Student: The site on this DUF4286 domain-containing protein from Gammaproteobacteria combines a greasy helix face, flanking charges and an exposed strand edge. How can a nanobody cover the nonpolar surface while satisfying the polar groups around it?

Target: MSATKGTVVYEVNIDLEAAIRTEYLAWLDAHVVEICALPGFLGAQVLEVTDPPPAPGRASLCVQYRLTGPDALGRYLAEHAPRLRAEGVARFGTRFTASRRVLAGPN

Starting nanobody: EVQLVESGGGLVQPGGSLTLSCAASGSVSLIAITAWYRQAPGKKRELVAGIYSGGSIKYMDSVKGRFTISRDNAKNSVYLQMNSLRAEDTAVYYCAAIGRYPGPIIEYRTYWGQGTLVTVSS

Folding the sequences together gives this model.
Amino acid sequence: MSATKGTVVYEVNIDLEAAIRTEYLAWLDAHVVEICALPGFLGAQVLEVTDPPPAPGRASLCVQYRLTGPDALGRYLAEHAPRLRAEGVARFGTRFTASRRVLAGPN
Amino acid sequence: EVQLVESGGGLVQPGGSLTLSCAASGSVSLIAITAWYRQAPGKKRELVAGIYSGGSIKYMDSVKGRFTISRDNAKNSVYLQMNSLRAEDTAVYYCAAIGRYPGPIIEYRTYWGQGTLVTVSS
Repeated sequence: MSATKGTVVYEVNIDLEAAIRTEYLAWLDAHVVEICALPGFLGAQVLEVTDPPPAPGRASLCVQYRLTGPDALGRYLAEHAPRLRAEGVARFGTRFTASRRVLAGPN
Repeated sequence: EVQLVESGGGLVQPGGSLTLSCAASGSVSLIAITAWYRQAPGKKRELVAGIYSGGSIKYMDSVKGRFTISRDNAKNSVYLQMNSLRAEDTAVYYCAAIGRYPGPIIEYRTYWGQGTLVTVSS
């Protein structure tokens, strides 16, 4: 079956100390804006995870980036992601962790 | 929806000056950042300068001191003043805007202009 070219969603799930939530969200706004201006990005959504509830003292965020397709995501991961991930680590250290997955429409 | 219309590109000699304009229309109150990018043949599109709605500004290192980004809120326009132009500034310059849509879920949408060619050549 031929792969269907279509938008992909790059999802970043973030677990962070509640104490940094306000600063992290302000930083994240600028960070998401920078990423959304890169080639192949269509936009993003920022969500807070309410269920399951985060552990005491933690907050849980979900950023879903929309890209034009898997080729655009591949270029992002190769060319930009190391620098952009390093920016978060440089600012917040180990006070957050992130996990990632790629989503696409079911065929 | 946001529409962006660029103008001001052209041919200029090294050391010359040029002003690019990006006029925004539509849901302009939702724009979080407006930025200029450029892409030379065979190169990646790169940020040149950006201005956030709150007034903070970013420049790439190679244009600091030569380029100035500014905003006229009454005209919904962002300008890139380019001075002391060099051959390496030759590129298609794109205006981009990121709209930030409030609601139960915060959404960001990317808008691009058509691009305007800047050629720096003796």

Tutor: It starts with CDR3 pairing along the strand and laying side chains against the helix. All structures and outcomes here are computed rather than measured, so real binding may differ. Numbering runs sequentially along each chain, without an antibody scheme. Each replacement is made in the current lead and compared with it.

Student: The first round is Y to I at position 108, in CDR3. The tyrosine hydrogen-bonds to target D29 and rests against V32, V33, A44 and V46. What happens?

Tutor: It is predicted to destabilize the complex. Isoleucine keeps the backbone hydrogen bonds and reaches target C36, but loses D29 and V46. The tyrosine's length and hydroxyl probably both matter.

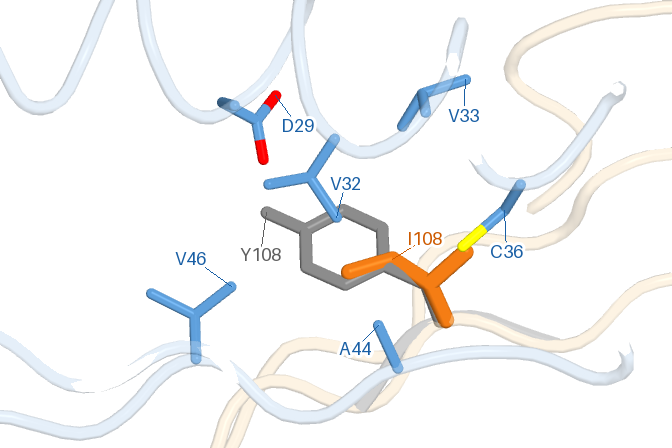
Y to I at position 108 near target D29, V33, C36 and V46, with the old side chain gray, the new orange and the target blue. Throughout, dashed lines are the polar contacts of just the one model drawn; the discussion ignores those that don't recur across predictions.

Student: And Y to R at position 108, in that same spot between helix and strand?

Tutor: A large predicted loss, with no reliable placement of the binder. Arginine could in principle pair with target D29, but its charge likely suits the surrounding valines poorly.

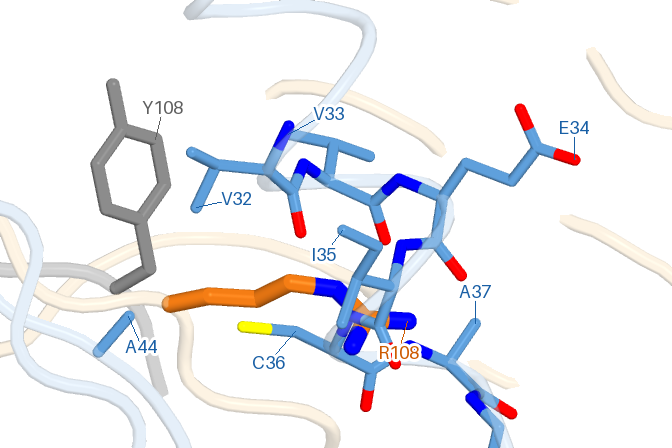
Y to R at position 108, overlaid on the earlier pose near target V32, V33 and A44.

Student: Binder I98, in CDR3, touches V33, C36 and A37 on the target helix. What about I to L at position 98?

Tutor: It comes out behind in the prediction. Leucine holds target V33 and C36 but loses A37. The two isomers are similarly greasy, which suggests that the location of the branch matters.

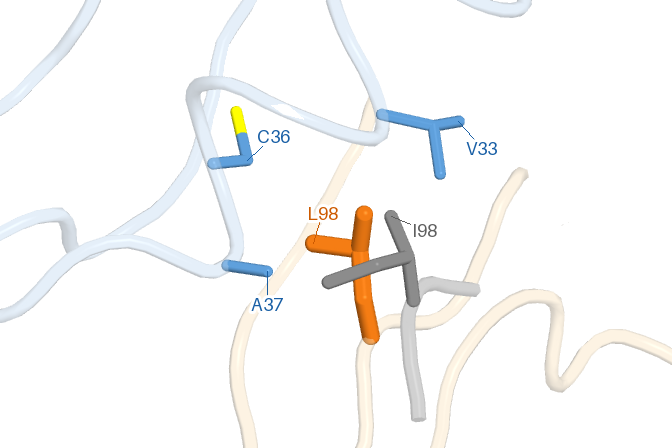
I to L at position 98, beside target V33, C36 and A37.

Student: And I to F at position 98, against those three helix residues?

Tutor: That is computed to be strongly unfavorable, and the binding arrangement becomes uncertain. A flat, rigid ring may fit poorly where isoleucine nestles.

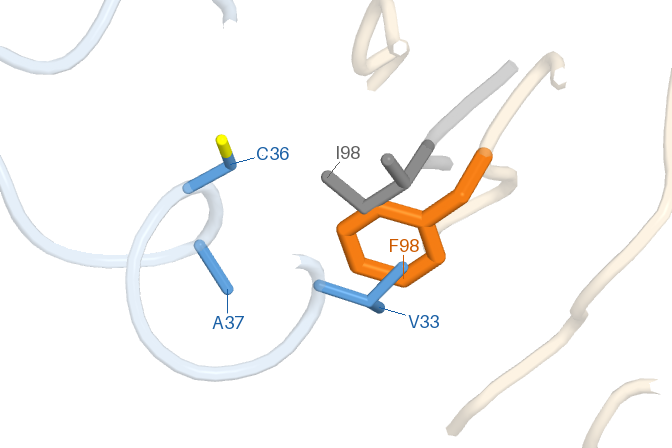
I to F at position 98, with target V33, C36 and A37.

Student: Next is T to Y at position 110. This CDR3 threonine hydrogen-bonds to the backbone of target C36, and both touches L42 and pairs with its backbone.

Tutor: It is predicted to be harmful. Tyrosine keeps the bond to target C36 and contacts C36 and L42, but the backbone pairing goes. Target V46 gains contact with binder I106 and loses it with Y108, so the bulky ring may be shifting the loop.

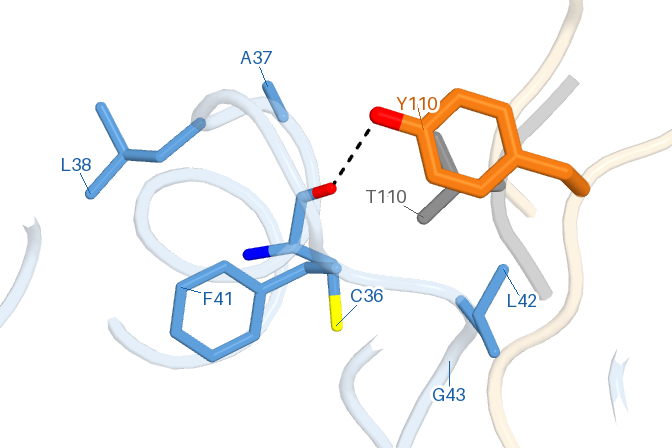
T to Y at position 110, near target C36, F41 and L42.

Student: What about V to T at position 28, a CDR1 residue without lasting target contact?

Tutor: It is predicted to be harmless but brings no gain, so valine stays. Threonine also makes no steady contact, which probably explains the indifference.

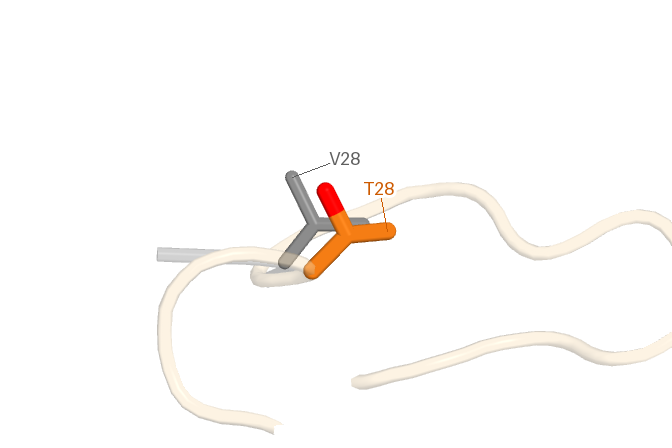
V to T at position 28, with no target residue close enough to show.

Student: How does Y to N at position 108 fare, replacing the ring that spans target D29 and the valines?

Tutor: It falls far behind in the prediction, leaving no trustworthy pose. Asparagine can form hydrogen bonds, but is presumably too short and polar to cover this patch.

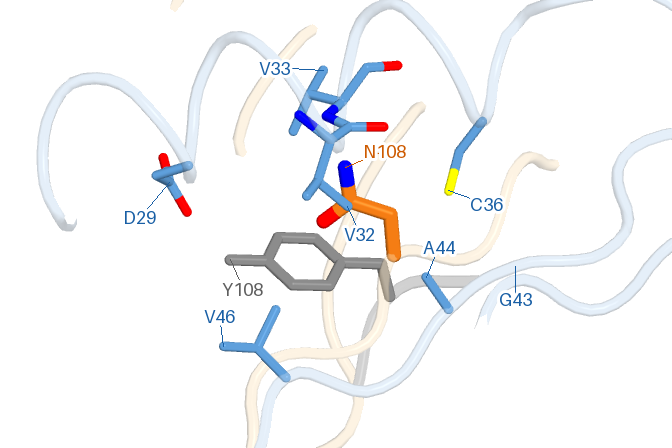
Y to N at position 108, overlaid on the earlier pose near target D29, V32, V33 and V46.

Student: Binder I105, in CDR3, lies on Q45 and L47 of the target strand. What does I to V at position 105 do?

Tutor: The prediction is essentially level, and isoleucine stays. Valine keeps both contacts, while binder R45 picks up target P39. The extra carbon seems dispensable.

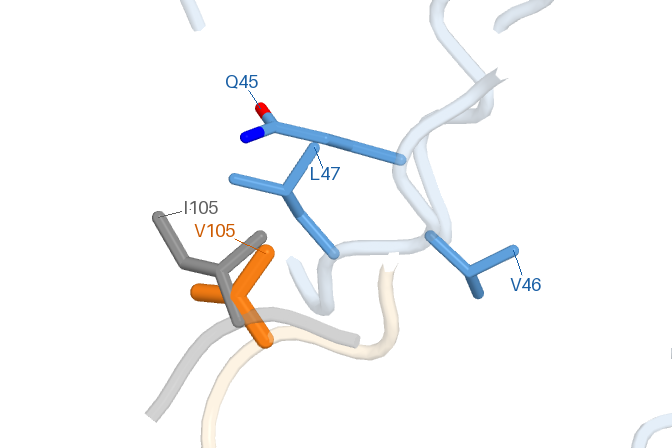
I to V at position 105, along target Q45, V46 and L47.

Student: Then I to W at position 98, where isoleucine meets target V33, C36 and A37?

Tutor: A predicted loss, without a dependable pose. Ring shape may again be the trouble. Size alone cannot explain it, because the larger tryptophan costs less than phenylalanine.

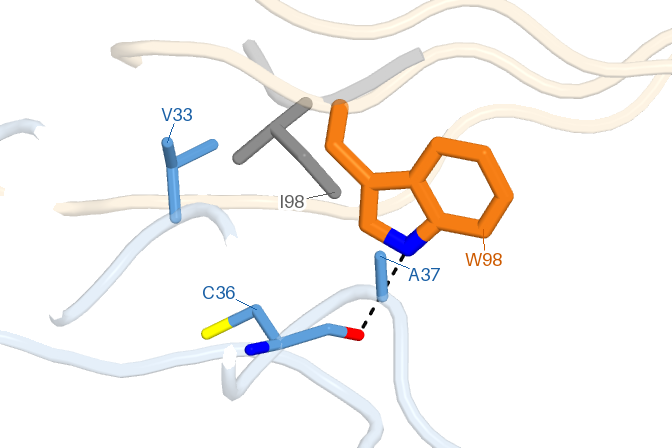
I to W at position 98, facing target V33, C36 and A37.

Student: This round is S to G at position 56, in CDR2. The serine has no regular partner on the target.

Tutor: It comes out ahead in the prediction and becomes the current lead. Glycine has no partner either, so contacts don't explain the gain. It may allow a backbone turn that serine adopts less easily.

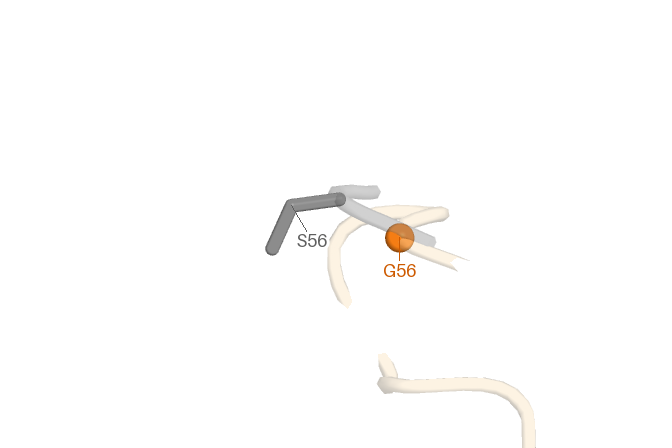
S to G at position 56, with no target residue in range.

Student: Binder R100, in CDR3, leans on target D29 and forms a salt bridge with it. What follows from R to G at position 100?

Tutor: It is predicted to destabilize the complex greatly, and no clear binding mode remains. Glycine removes the charge and can loosen the loop, and either could contribute.

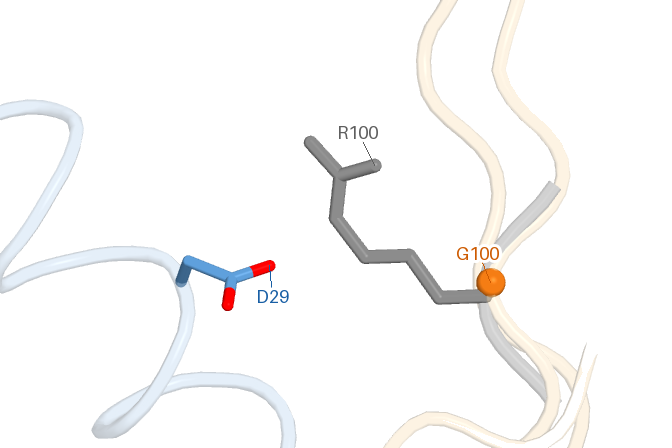
R to G at position 100, opposite target D29.

Student: And I to L at position 33? This CDR1 isoleucine touches the target's V33.

Tutor: A predicted gain, carried forward alongside G56. Leucine still meets target V33, and binder framework residue Y37 now touches target P39. The altered branching may let the binder settle more comfortably on the helix.

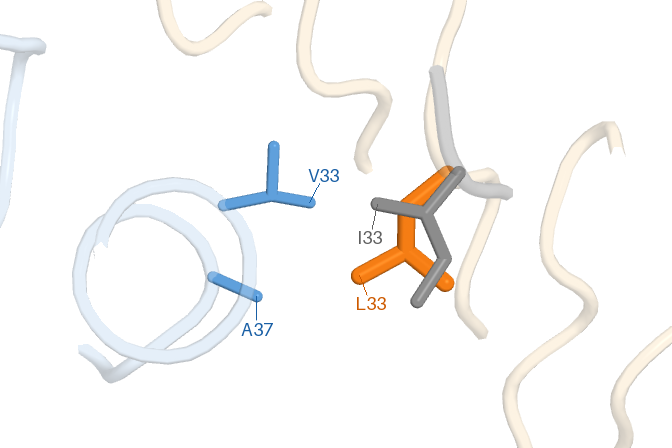
I to L at position 33, next to target V33 and A37.

Student: What about T to I at position 110, where threonine hydrogen-bonds to the backbones of target C36 and L42?

Tutor: It is predicted to stabilize the complex and joins the current lead. Isoleucine sits against target C36 and L42 without either bond. Binder Y37 also loses target P39, and binder Y108 its backbone bond to target R66. Compact nonpolar packing apparently outweighs all this, perhaps because interface hydrogen bonds partly just replace bonds to water.

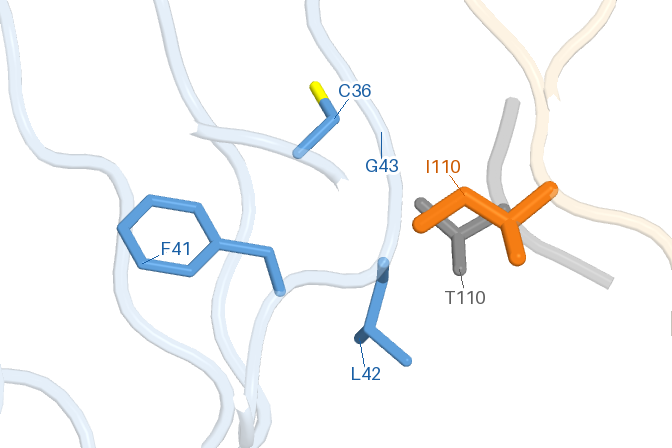
T to I at position 110, among target C36, F41 and L42.

Student: Binder K58, in CDR2, forms a salt bridge with target E34. What happens with K to E at position 58?

Tutor: It is computed to be about neutral, and lysine stays. Glutamate puts a negative charge near target E34, yet costs little. Water may screen this pair.

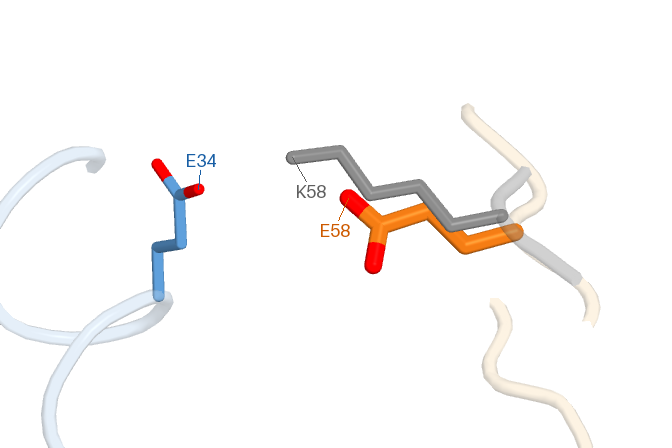
K to E at position 58, near target E34.

Student: What does Y to N at position 108 do in the current lead? Here tyrosine hydrogen-bonds to target D29 and contacts D29, V32, V33 and A44.

Tutor: Again it is predicted to be very harmful. Only the backbone bond to target A44 survives, suggesting that strand pairing cannot make up for the missing side-chain contacts.

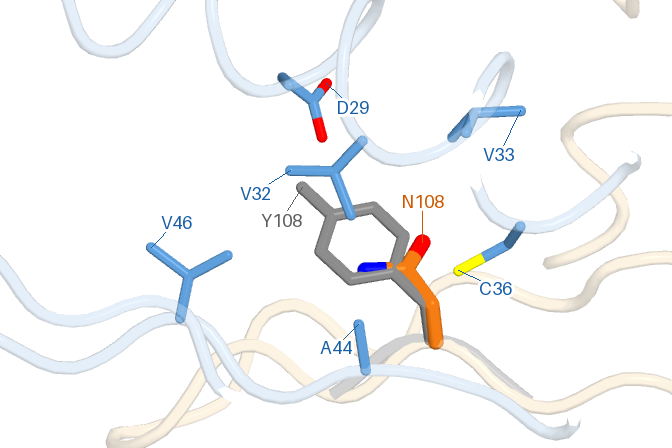
Y to N at position 108, amid target D29, V32, V33 and A44.

Student: And I to D at position 98, on the patch formed by target V33, C36 and A37?

Tutor: A large predicted loss, with the binder's position unresolved. Aspartate would likely have to shed water against a surface offering no compensating charge.

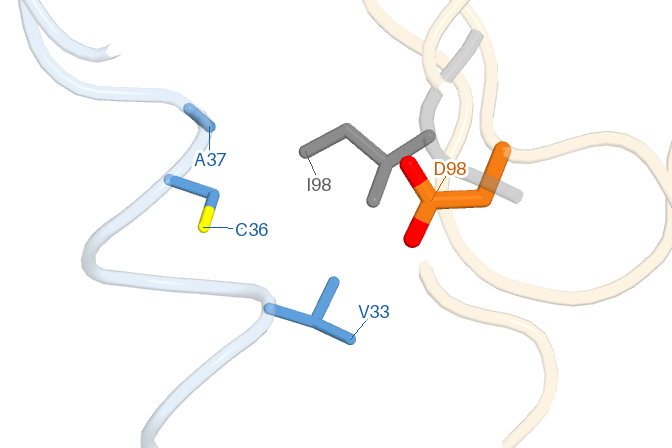
I to D at position 98, overlaid on the earlier pose by target V33, C36 and A37.

Student: Binder A32, in CDR1, now touches target V33. How about A to Q at position 32?

Tutor: The prediction hardly moves, so alanine remains. Glutamine keeps that contact and adds none, so its amide may simply face solvent.

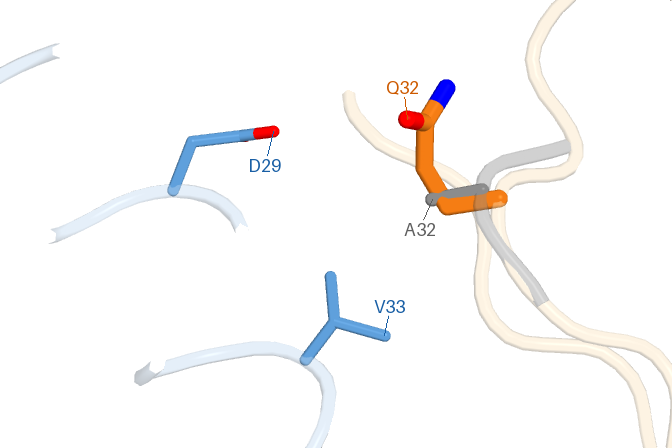
A to Q at position 32, near target D29 and V33.

Student: Next is G to V at position 99, a CDR3 glycine with no consistent target contact.

Tutor: It is predicted to be helpful and is kept. Valine shows no consistent contact either, leaving the cause open. It might restrict the backbone between binder I98 and R100, holding them ready for the helix.

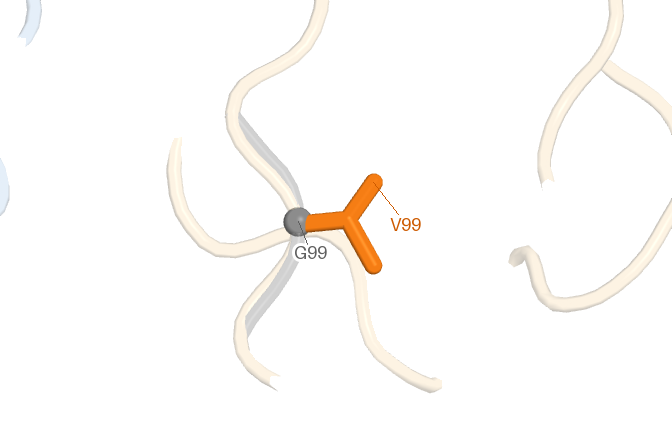
G to V at position 99, with no target residue near enough to draw.

Student: And Y to W at position 108? Tyrosine still bonds to target D29 and covers V32, V33 and A44.

Tutor: That is computed to be unfavorable. Tryptophan retains the packing and the backbone bond to target A44, but touches D29 without hydrogen-bonding, and binder A32 loses target V33. A larger ring seems no substitute for a well-placed hydroxyl.

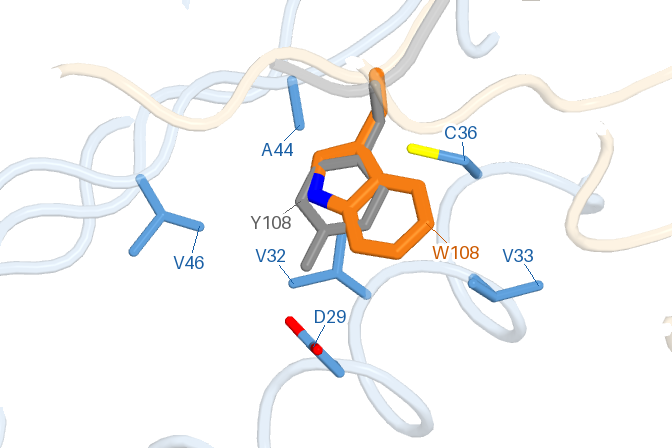
Y to W at position 108, against target D29, V32, V33 and A44.

Student: Which design is best overall?

Tutor: The one combining S to G at position 56, I to L at position 33, T to I at position 110 and G to V at position 99. It comes out far ahead of the start in the prediction, with a confidently modelled interface.

Final nanobody: EVQLVESGGGLVQPGGSLTLSCAASGSVSLIALTAWYRQAPGKKRELVAGIYSGGGIKYMDSVKGRFTISRDNAKNSVYLQMNSLRAEDTAVYYCAAIVRYPGPIIEYRIYWGQGTLVTVSS

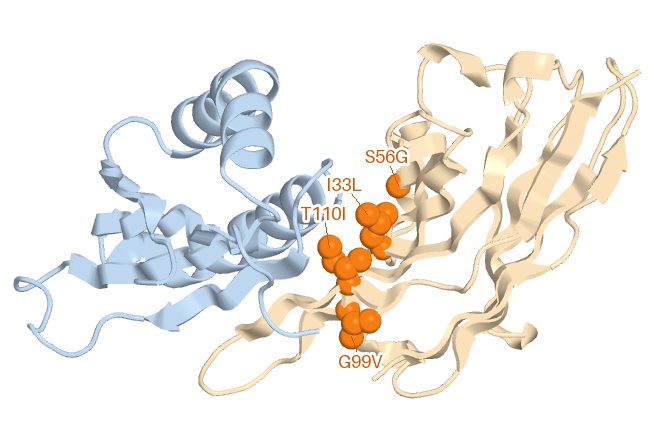
The whole final complex, with the target pale blue, the binder pale orange and side chains that differ from the start as orange spheres.

Student: So what does this target want from a binder?

Tutor: The predictions favor a CDR3 that pairs with the target strand, binder I106 with V46 and binder Y108 with A44, while closely fitted nonpolar side chains cover the helix. They prefer tyrosine at binder position 108, combining packing with a bond to target D29, and arginine at 100 to pair with the same aspartate. Around target V33, C36, A37 and L42, they favor binder isoleucines at 98 and 110 and leucine at 33. Binder G56 and V99 help too, possibly through loop shape, while positions 28, 32, 58 and 105 tolerate the replacements tried.

The predictions argue against rings, aspartate or even leucine at 98, tyrosine at 110, glycine at 100, and giving up tyrosine at 108, above all for arginine or asparagine.